Biochemist: The target is an SMI1/KNR4 family protein from Shewanella: MDSLLDTLRMLKKYQDDLYCNPPATEAQIDQLLNVWESIPPDLLPSDYLDLLRYANGIQINNVILNSIDELLHCSLEQDDFLQLGHEGNLDSIVFHLPSAEYRVVNFFDLRETFESFEHLKDLIAYLLREQGIMS

The starting nanobody, numbered sequentially along its chain, is: DVQLVESGGGLVQAGGSLRLSCAASGFISSNDILYWGRQAPGKGREWVSGIALRTGKLAYASSVKGRFTISRDNAKNTLYLQMNNLKPEDTALYYCAKLEFRPLRLVEYWGQGTQVTVSS

Structure prediction before any mutation:
């Protein structure tokens, strides 16, 4: 909860520099959870699901955090990772289920990790800094 | 109105080499990603290699590292894939693609592909 609140404060503070979709509906969230039904609920990135309720897709310059529509098309055959987004410098943003971490990884090889974050707020702060929005 | 036209595919024996070309026309932004993908019969699409135009950063799938090299001729808007030490499992339709950043989404443009067939 604290990580989510800090995340939302950062997004609100810089909202004029971001592109945000409208909030996800509960029906959209339910659709995503149905596609993710094979994942034990205690392993799901609950703060990210709540982020979708704030904005169903976010663009931070060259970074896109996927909306539910894009998330539904991600391969679930990669048991270790949920692909959450992309960065225009050949990075992917993923959630690594075994470690419960957000990671920035090679777009073409999800096991090549560049950054890891335990909390959503740290991922978002990193993205805002790397994209020149937050100092 | 982006067009991507691949060439250079063909039949080659295992251990051989091919060089694919992709001629890109239309608007290409410095924020775009250009990449090669492939699709073997009965399988899903697989990402192969890409280049981020803003930084020149290159990336490769693990299955092709050390054997394939992506490059670009900026003056001609042409993307290349040098494929060495080809294996039968590299047999696929190879396509060139562009990822364009638009508000809140990536838009993908594709070529029609060029067939690569590697015989044992």
């Amino acid at each position: 909860m604290d990580s989510l609140l800090d995340t939302l404060r950062m997004l609100k503070k810089y909202q004029d520099d971001l592109y945000c979709n409208p909030p996800a509906t509960e029906a959209q969230i339910d659709q995503l959870l149905n596609v993710w039904e094979s994942i034990p609920p205690d392993l799901l990135p609950s703060d990210y699901l709540d982020l979708l309720r704030y904005a169903n897709g976010i663009q931070i310059n060259n970074v896109i955090l996927n909306s539910i529509d894009e998330l539904l098309h991600c391969s679930l055959e990669q048991d270790d990772f949920l692909q959450l987004g992309h960065e225009g410098n050949l990075d992917s943003i993923v959630f690594h289920l075994p470690s419960a971490e957000y990671r920035v990884v090679n777009f073409f090889d999800l096991r090549e990790t560049f950054e890891s974050f335990e909390h959503l707020k740290d991922l978002i702060a990193y993205l805002l800094r790397e994209q020149g929005i937050m100092s | 109105d982006v067009q991507l036209v691949e060439s250079g595919g063909g039949l080659v024996q295992a251990g051989g080499s091919l060089r694919l070309s992709c001629a890109a026309s239309g608007f290409i932004s410095s924020n775009d990603i250009l990449y090669w993908g492939r699709q073997a019969p009965g399988k899903g699409r697989e990402w192969v290699s890409g280049i981020a135009l803003r930084t020149g950063k290159l990336a490769y799938a693990s299955s092709v590292k050390g054997r394939f090299t992506i490059s670009r001729d900026n003056a001609k808007n042409t993307l290349y894939l040098q494929m060495n030490n080809l294996k039968p499992e590299d047999t696929a339709l190879y396509y060139c693609a562009k990822l364009e950043f638009r508000p809140l989404r990536l838009v993908e443009y594709w070529g029609q592909g060029t067939q690569v067939t590697v015989s044992s």

Structural biologist: All the structures and outcomes here are computed predictions of the binding interface, with nothing measured.

Biochemist: The first design is Y35N+F101L. In the binder, CDR1's Tyr35 rests on target Phe108, and CDR3's Phe101 lies against target Asn62, Ile64 and Gly88. Does the pair favour or disfavour binding?

Structural biologist: It is predicted to disfavour binding heavily, and the nanobody can no longer be placed reliably on the target. Giving up two aromatic rings probably removes important packing, though I can't divide the blame between them.

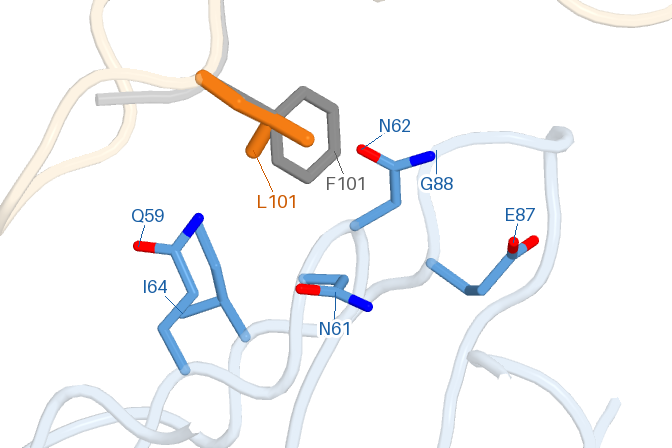
F101L overlaid on the earlier pose near target Asn62, Ile64 and Gly88, with the old side chain gray, the new one orange and target residues blue. In every panel, a dashed line is a polar contact in that particular model; the text follows the consensus of the predictions, so the two can differ.

Biochemist: Gly50, in the binder's CDR2, only grazes target Leu90 and Phe108. What's G50M likely to do to binding?

Structural biologist: Diminish it greatly, according to the prediction. No dependable complex emerges. My inference is that glycine leaves room for those hydrophobic target residues and methionine crowds them.

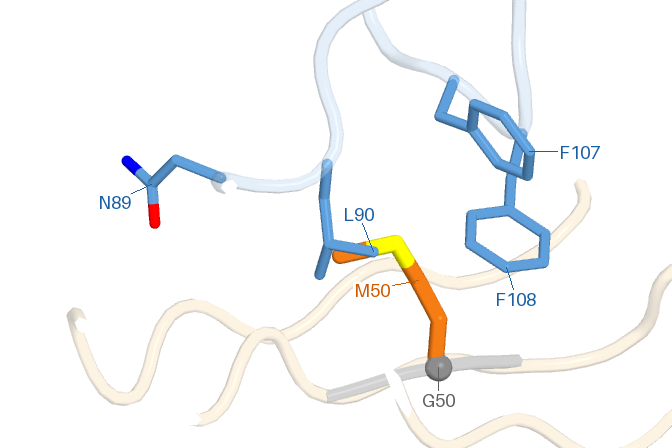
G50M superimposed on the earlier pose, beside target Asn89, Leu90, Phe107 and Phe108.

Biochemist: Binder Leu58 just brushes target Leu90. Binder Leu104 nestles among target Tyr19, Asn21, Ile58 and Gln59, with a backbone hydrogen bond to that glutamine. Is L58M+L104Q a weaker or stronger partner?

Structural biologist: Weaker, it appears from the modelling, and its position on the target is uncertain. I suspect the polar glutamine, which replaces a well-surrounded leucine in CDR3, but the two changes aren't separated.

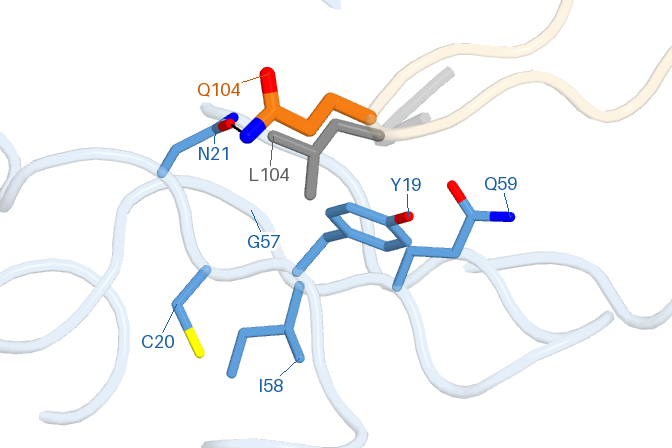
L104Q among target Tyr19, Asn21, Ile58 and Gln59.

Biochemist: Lys57 in CDR2 lies along target Asn89, hydrogen-bonds to its backbone and forms a salt bridge with target Asp91. Is K57L going to bind worse?

Structural biologist: Yes, it's expected to be far worse, with no trustworthy bound arrangement. Leucine's side chain has neither a charge nor a hydrogen-bond donor, so it presumably forfeits both polar interactions.

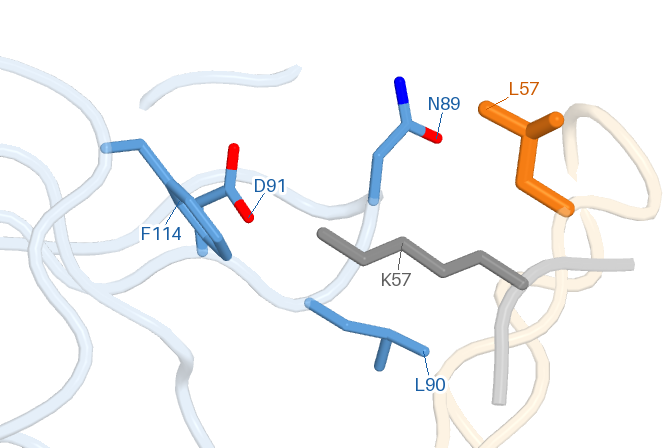
K57L beside target Asn89, Leu90, Asp91 and Phe114.

Biochemist: Binder Ile33 sits against target Gly88 and Leu90, while binder Thr55 touches and hydrogen-bonds to target Asn89. Tell me whether I33F+T55V favours or disfavours binding.

Structural biologist: It strongly disfavours predicted binding, and leaves the complex too uncertain to read contacts from. Phenylalanine may be too bulky against that target loop, and valine keeps threonine's shape without its hydroxyl. Either could be responsible.

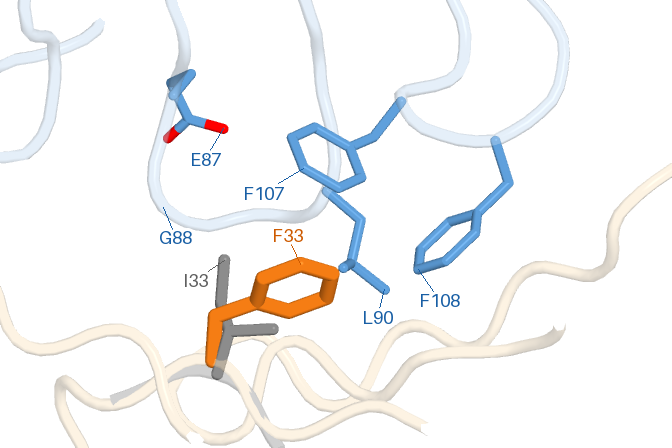
I33F overlaid on the earlier pose, near target Gly88, Leu90, Phe107 and Phe108.

Biochemist: Arg102 in CDR3 makes only glancing contact with target Gln59 and Ile64. What should I expect from R102G?

Structural biologist: Diminished binding is the prediction, without a well-defined placement. Such marginal contacts don't explain the loss. Glycine might loosen the loop that presents binder Phe101 and Leu104.

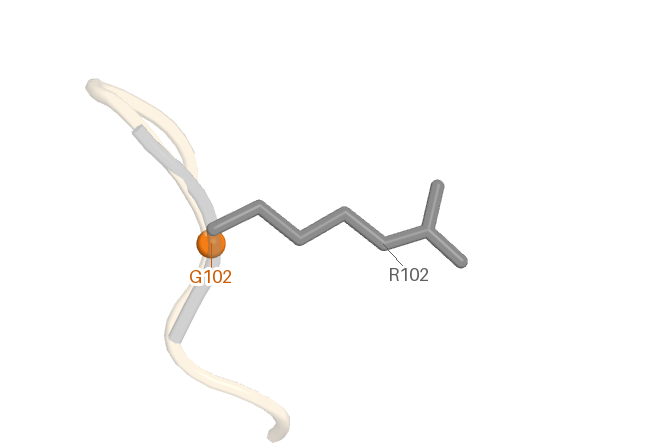
R102G, with no target residue near enough to be drawn.

Biochemist: Back to binder Lys57 and its bonds to target Asn89 and Asp91. Does K57H make a weaker or stronger partner?

Structural biologist: A weaker one, as modelled, and its binding geometry is unresolved. Histidine can donate a hydrogen bond, but it is shorter than lysine and mostly uncharged at neutral pH. Taken with leucine, that suggests a need for reach and positive charge.

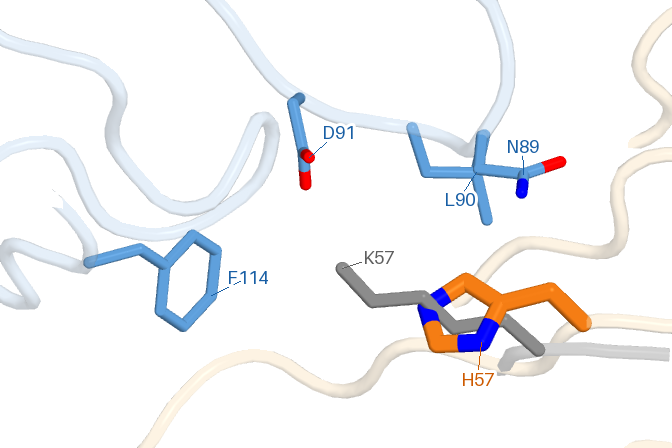
K57H near target Asn89, Leu90, Asp91 and Phe114.

Biochemist: Ala52 in CDR2 is tucked against target Asn89 and Leu90. Will A52S bind worse?

Structural biologist: No, about equally in the prediction. Serine keeps both contacts and adds a hydrogen bond to target Asn89, while binder Arg54 now meets target Asn62. The new bond may only repay the cost of taking a hydroxyl out of water. The starting sequence remains the working design.

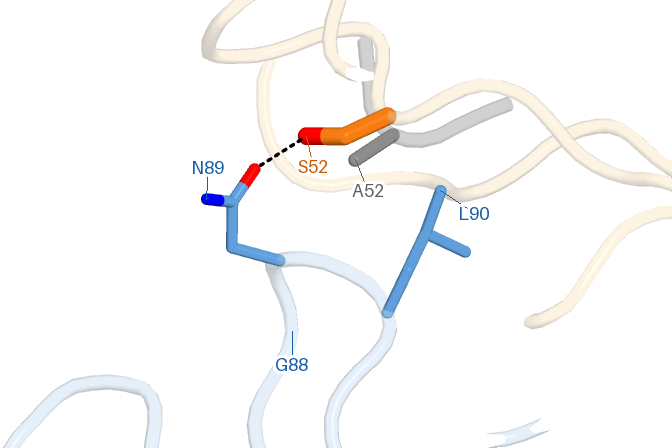
A52S against target Gly88, Asn89 and Leu90.

Biochemist: Ala59, also in CDR2, contacts target Leu90 and Phe108. Is A59Y favourable or unfavourable for binding?

Structural biologist: It's computed to be unfavourable, and I can't say with confidence where this variant sits. Those target neighbours are hydrophobic, but a rigid ring with a polar tip may not fit among them.

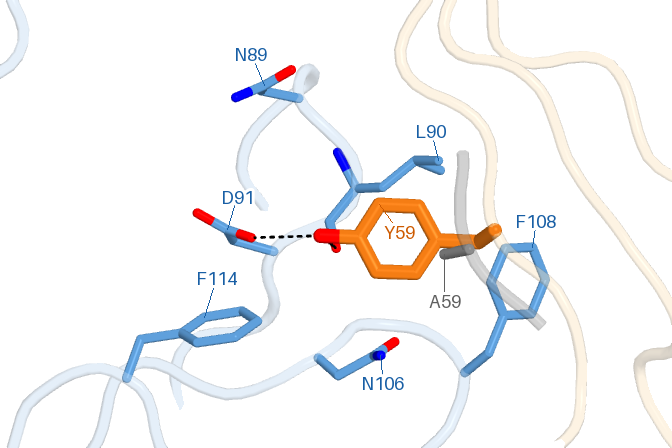
A59Y among target Leu90, Asn106, Phe108 and Phe114.

Biochemist: Binder Asn31 scarcely reaches target Asn62, and binder Lys57 holds target Asn89 and Asp91. What's N31G+K57R likely to do?

Structural biologist: Likely nothing much to predicted binding, so the pair isn't kept. Binder Gly31 has no steady contact. Binder Arg57 preserves lysine's interactions and also reaches target Phe114, consistent with a long, positive side chain suiting this site. The changes could each be neutral or could cancel.

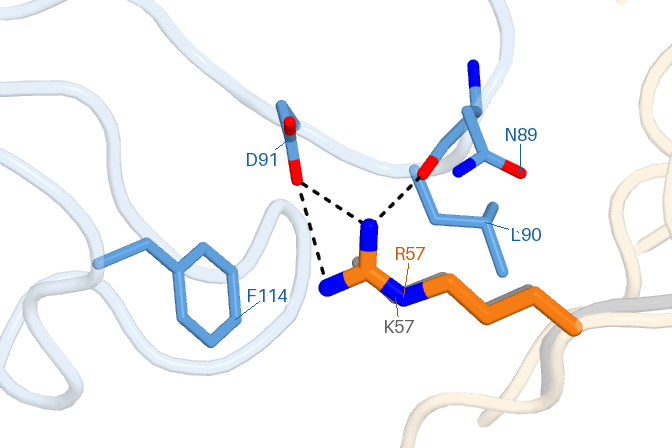
K57R beside target Asn89, Leu90, Asp91 and Phe114.

Biochemist: K57R+P103R replaces that same lysine along with CDR3's Pro103, which skims target Tyr19 and Gln59. Is this a weaker or stronger partner?

Structural biologist: Stronger, the prediction suggests, and it becomes the working design. Binder Arg57 again bonds to target Asn89 and Asp91 and touches target Phe114. Binder Arg103 lies against target Tyr19, and binder Leu104 picks up target Gly57. Arginine's flat, charged end often pairs well with aromatic rings, which could help at both sites.

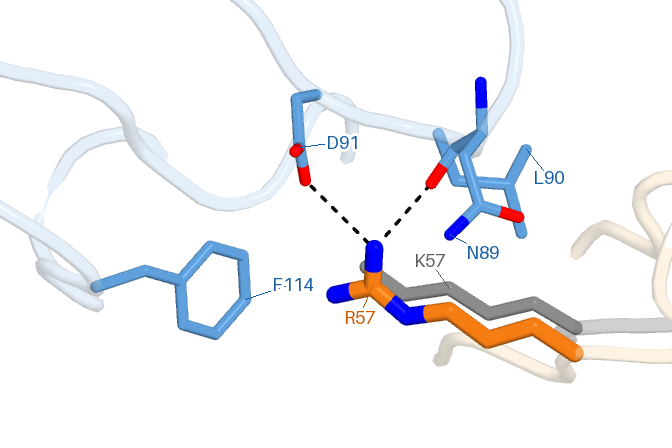
K57R with target Asn89, Leu90, Asp91 and Phe114 around it.

Biochemist: With binder Arg103 now on target Tyr19, is R103K going to bind worse than the working design?

Structural biologist: Yes, it's predicted to. Lysine still touches target Tyr19, but binder Phe101 loses its contact with target Glu87. Positive charge alone seems insufficient, and arginine's broader end may serve better beside the ring.

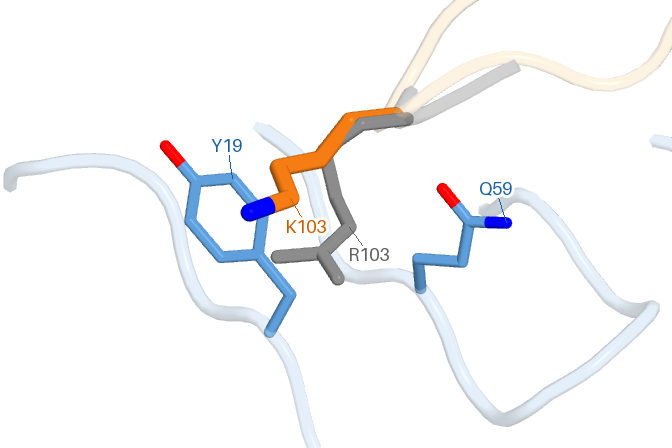
R103K next to target Tyr19 and Gln59.

Biochemist: A59L returns to the binder alanine beside target Leu90 and Phe108. Does it favour or disfavour binding?

Structural biologist: It favours modelled binding and joins the working design. Leucine keeps target Leu90 but not Phe108. Elsewhere, binder Trp47 leaves target Phe107, binder Tyr60 loses a backbone hydrogen bond to target Asn106, and binder Lys65 loses its salt bridge to target Glu112. The contacts therefore don't explain the gain. Perhaps leucine buries more hydrophobic surface than alanine while fitting where tyrosine cannot.

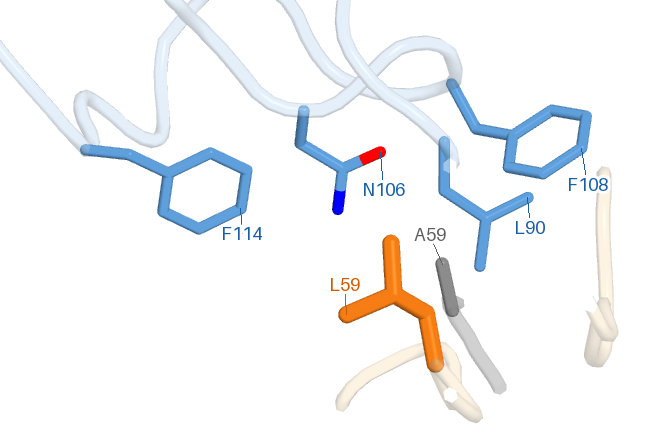
A59L amid target Leu90, Asn106, Phe108 and Phe114.

Biochemist: R103P removes the binder arginine on target Tyr19 and restores the original proline. What's the likely effect?

Structural biologist: Binding is expected to diminish. Proline again makes only faint contact with target Tyr19 and Gln59. Since binder Arg57 stays in place, this reversal indicates that Arg103 contributes in its own right, probably through that tyrosine.

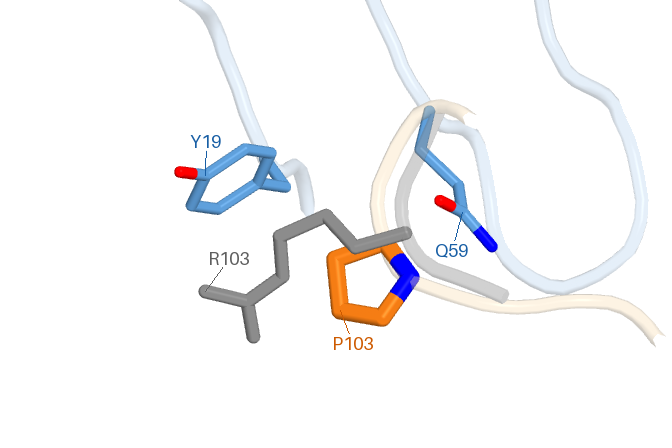
R103P beside target Tyr19 and Gln59.

Biochemist: In the working design, Phe101 covers target Ile64, His86, Glu87 and Gly88, and Arg103 still meets target Tyr19. Is F101M+R103A weaker or stronger?

Structural biologist: Weaker, by the computation. Binder Met101 contacts target Asn62 and Ile64 but lets go of the stretch from His86 to Gly88. Binder Ala103 loses the tyrosine and hardly reaches target Gln59 and Ile64, although binder Arg54 gains target Asn62. Losing Arg103 is already costly, so the methionine's share is unclear.

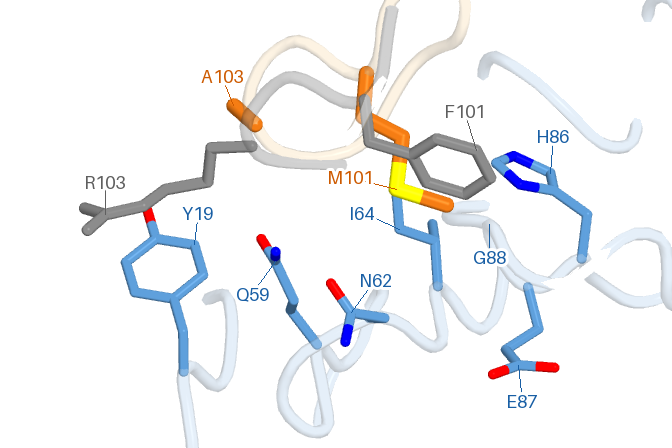
F101M+R103A near target Tyr19, Gln59, Asn62, Ile64, His86, Glu87 and Gly88.

Biochemist: T55Y replaces the binder threonine that hydrogen-bonds to target Asn89. Will it bind worse?

Structural biologist: Yes, the modelled binding is worse. Tyrosine leans on target Gly88 and Asn89 without making the hydrogen bond, and binder Arg54 loses its salt bridge to target Glu87. The ring probably carries the hydroxyl too far out to do the same job.

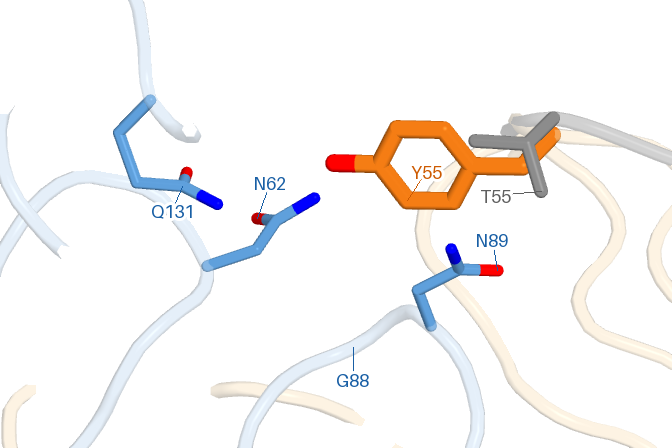
T55Y near target Asn62, Gly88, Asn89 and Gln131.

Biochemist: Leu99 in CDR3 rests against target Phe107. Would L99I favour or disfavour binding?

Structural biologist: It's predicted to favour binding greatly, and the working design takes it on. Isoleucine keeps the contact with target Phe107, which binder Ile33 now also reaches, and binder Trp47 gains target Asn106. The two side chains are the same size, so I infer that branching nearer the backbone lets the surrounding surfaces fit more closely.

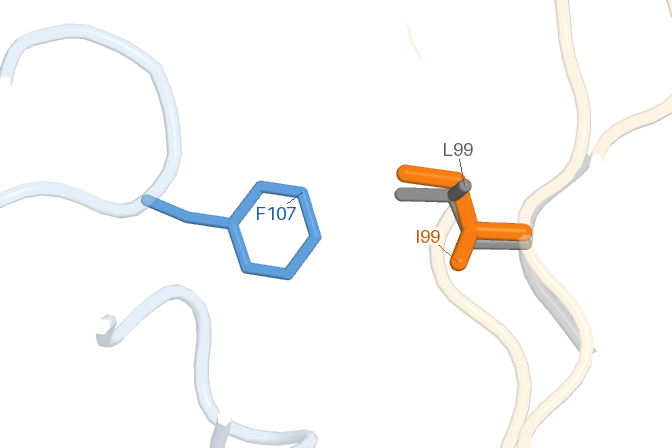
L99I against target Phe107.

Biochemist: Binder Leu59 now touches target Leu90 and Phe114, and binder Ile99 sits on target Phe107. What's L59Y+I99F likely to do?

Structural biologist: Diminish predicted binding severely, leaving no reliable picture of the complex. Two aromatic rings may overfill a closely fitted surface. Tyrosine at binder position 59 is unfavourable on its own in the starting design, but the phenylalanine's part can't be separated here.

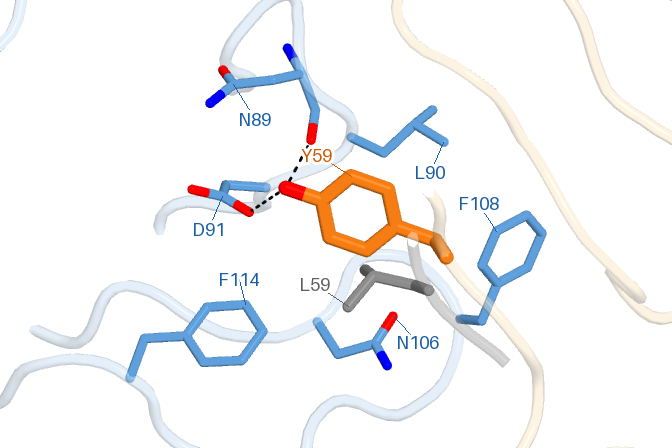
L59Y among target Leu90, Asn106, Phe108 and Phe114.

Biochemist: Which design comes out best overall?

Structural biologist: The one carrying K57R+A59L+L99I+P103R. It has a confidently modelled interface and is predicted to bind far better than the start. Its sequence is: DVQLVESGGGLVQAGGSLRLSCAASGFISSNDILYWGRQAPGKGREWVSGIALRTGRLLYASSVKGRFTISRDNAKNTLYLQMNNLKPEDTALYYCAKIEFRRLRLVEYWGQGTQVTVSS

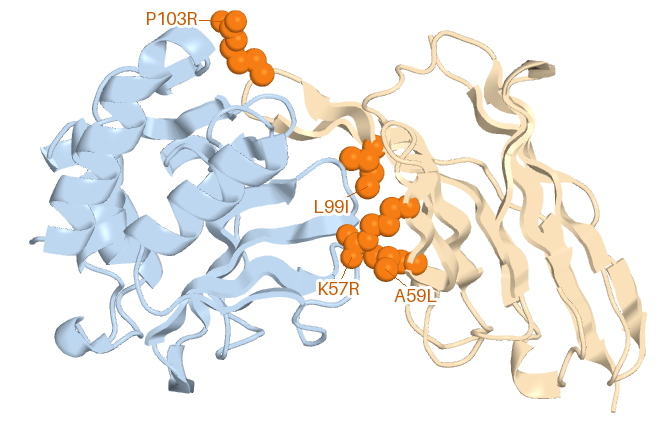
The whole final complex, with the target pale blue, the binder pale orange and the side chains changed from the start as orange spheres.

Biochemist: So what does this target want from a binder?

Structural biologist: The predictions favour a closely fitted hydrophobic surface over target Leu90, Phe107, Phe108 and Phe114. The binder supplies it through Ile33, Tyr35, framework Trp47, Leu59 and Ile99, with medium-sized aliphatic side chains preferred at the last two. Next to that, target Asn89 and Asp91 suit a short hydrogen-bonding residue at binder position 55 and a long, positive one at 57. Alanine and serine do about equally at binder position 52.

In CDR3, they favour arginine at 103 against target Tyr19, ahead of lysine or proline. They also support keeping binder Phe101 over target Ile64 and Gly88, and binder Leu104 by target Tyr19 and Ile58, though those two are only ever changed alongside another residue.

On the binder, the predictions argue against methionine at 50, tyrosine at 55 or 59, losing the charge at 57, and glycine at 102. Shape appears to matter more than added bulk, since the largest predicted gain comes from moving a single methyl branch at position 99.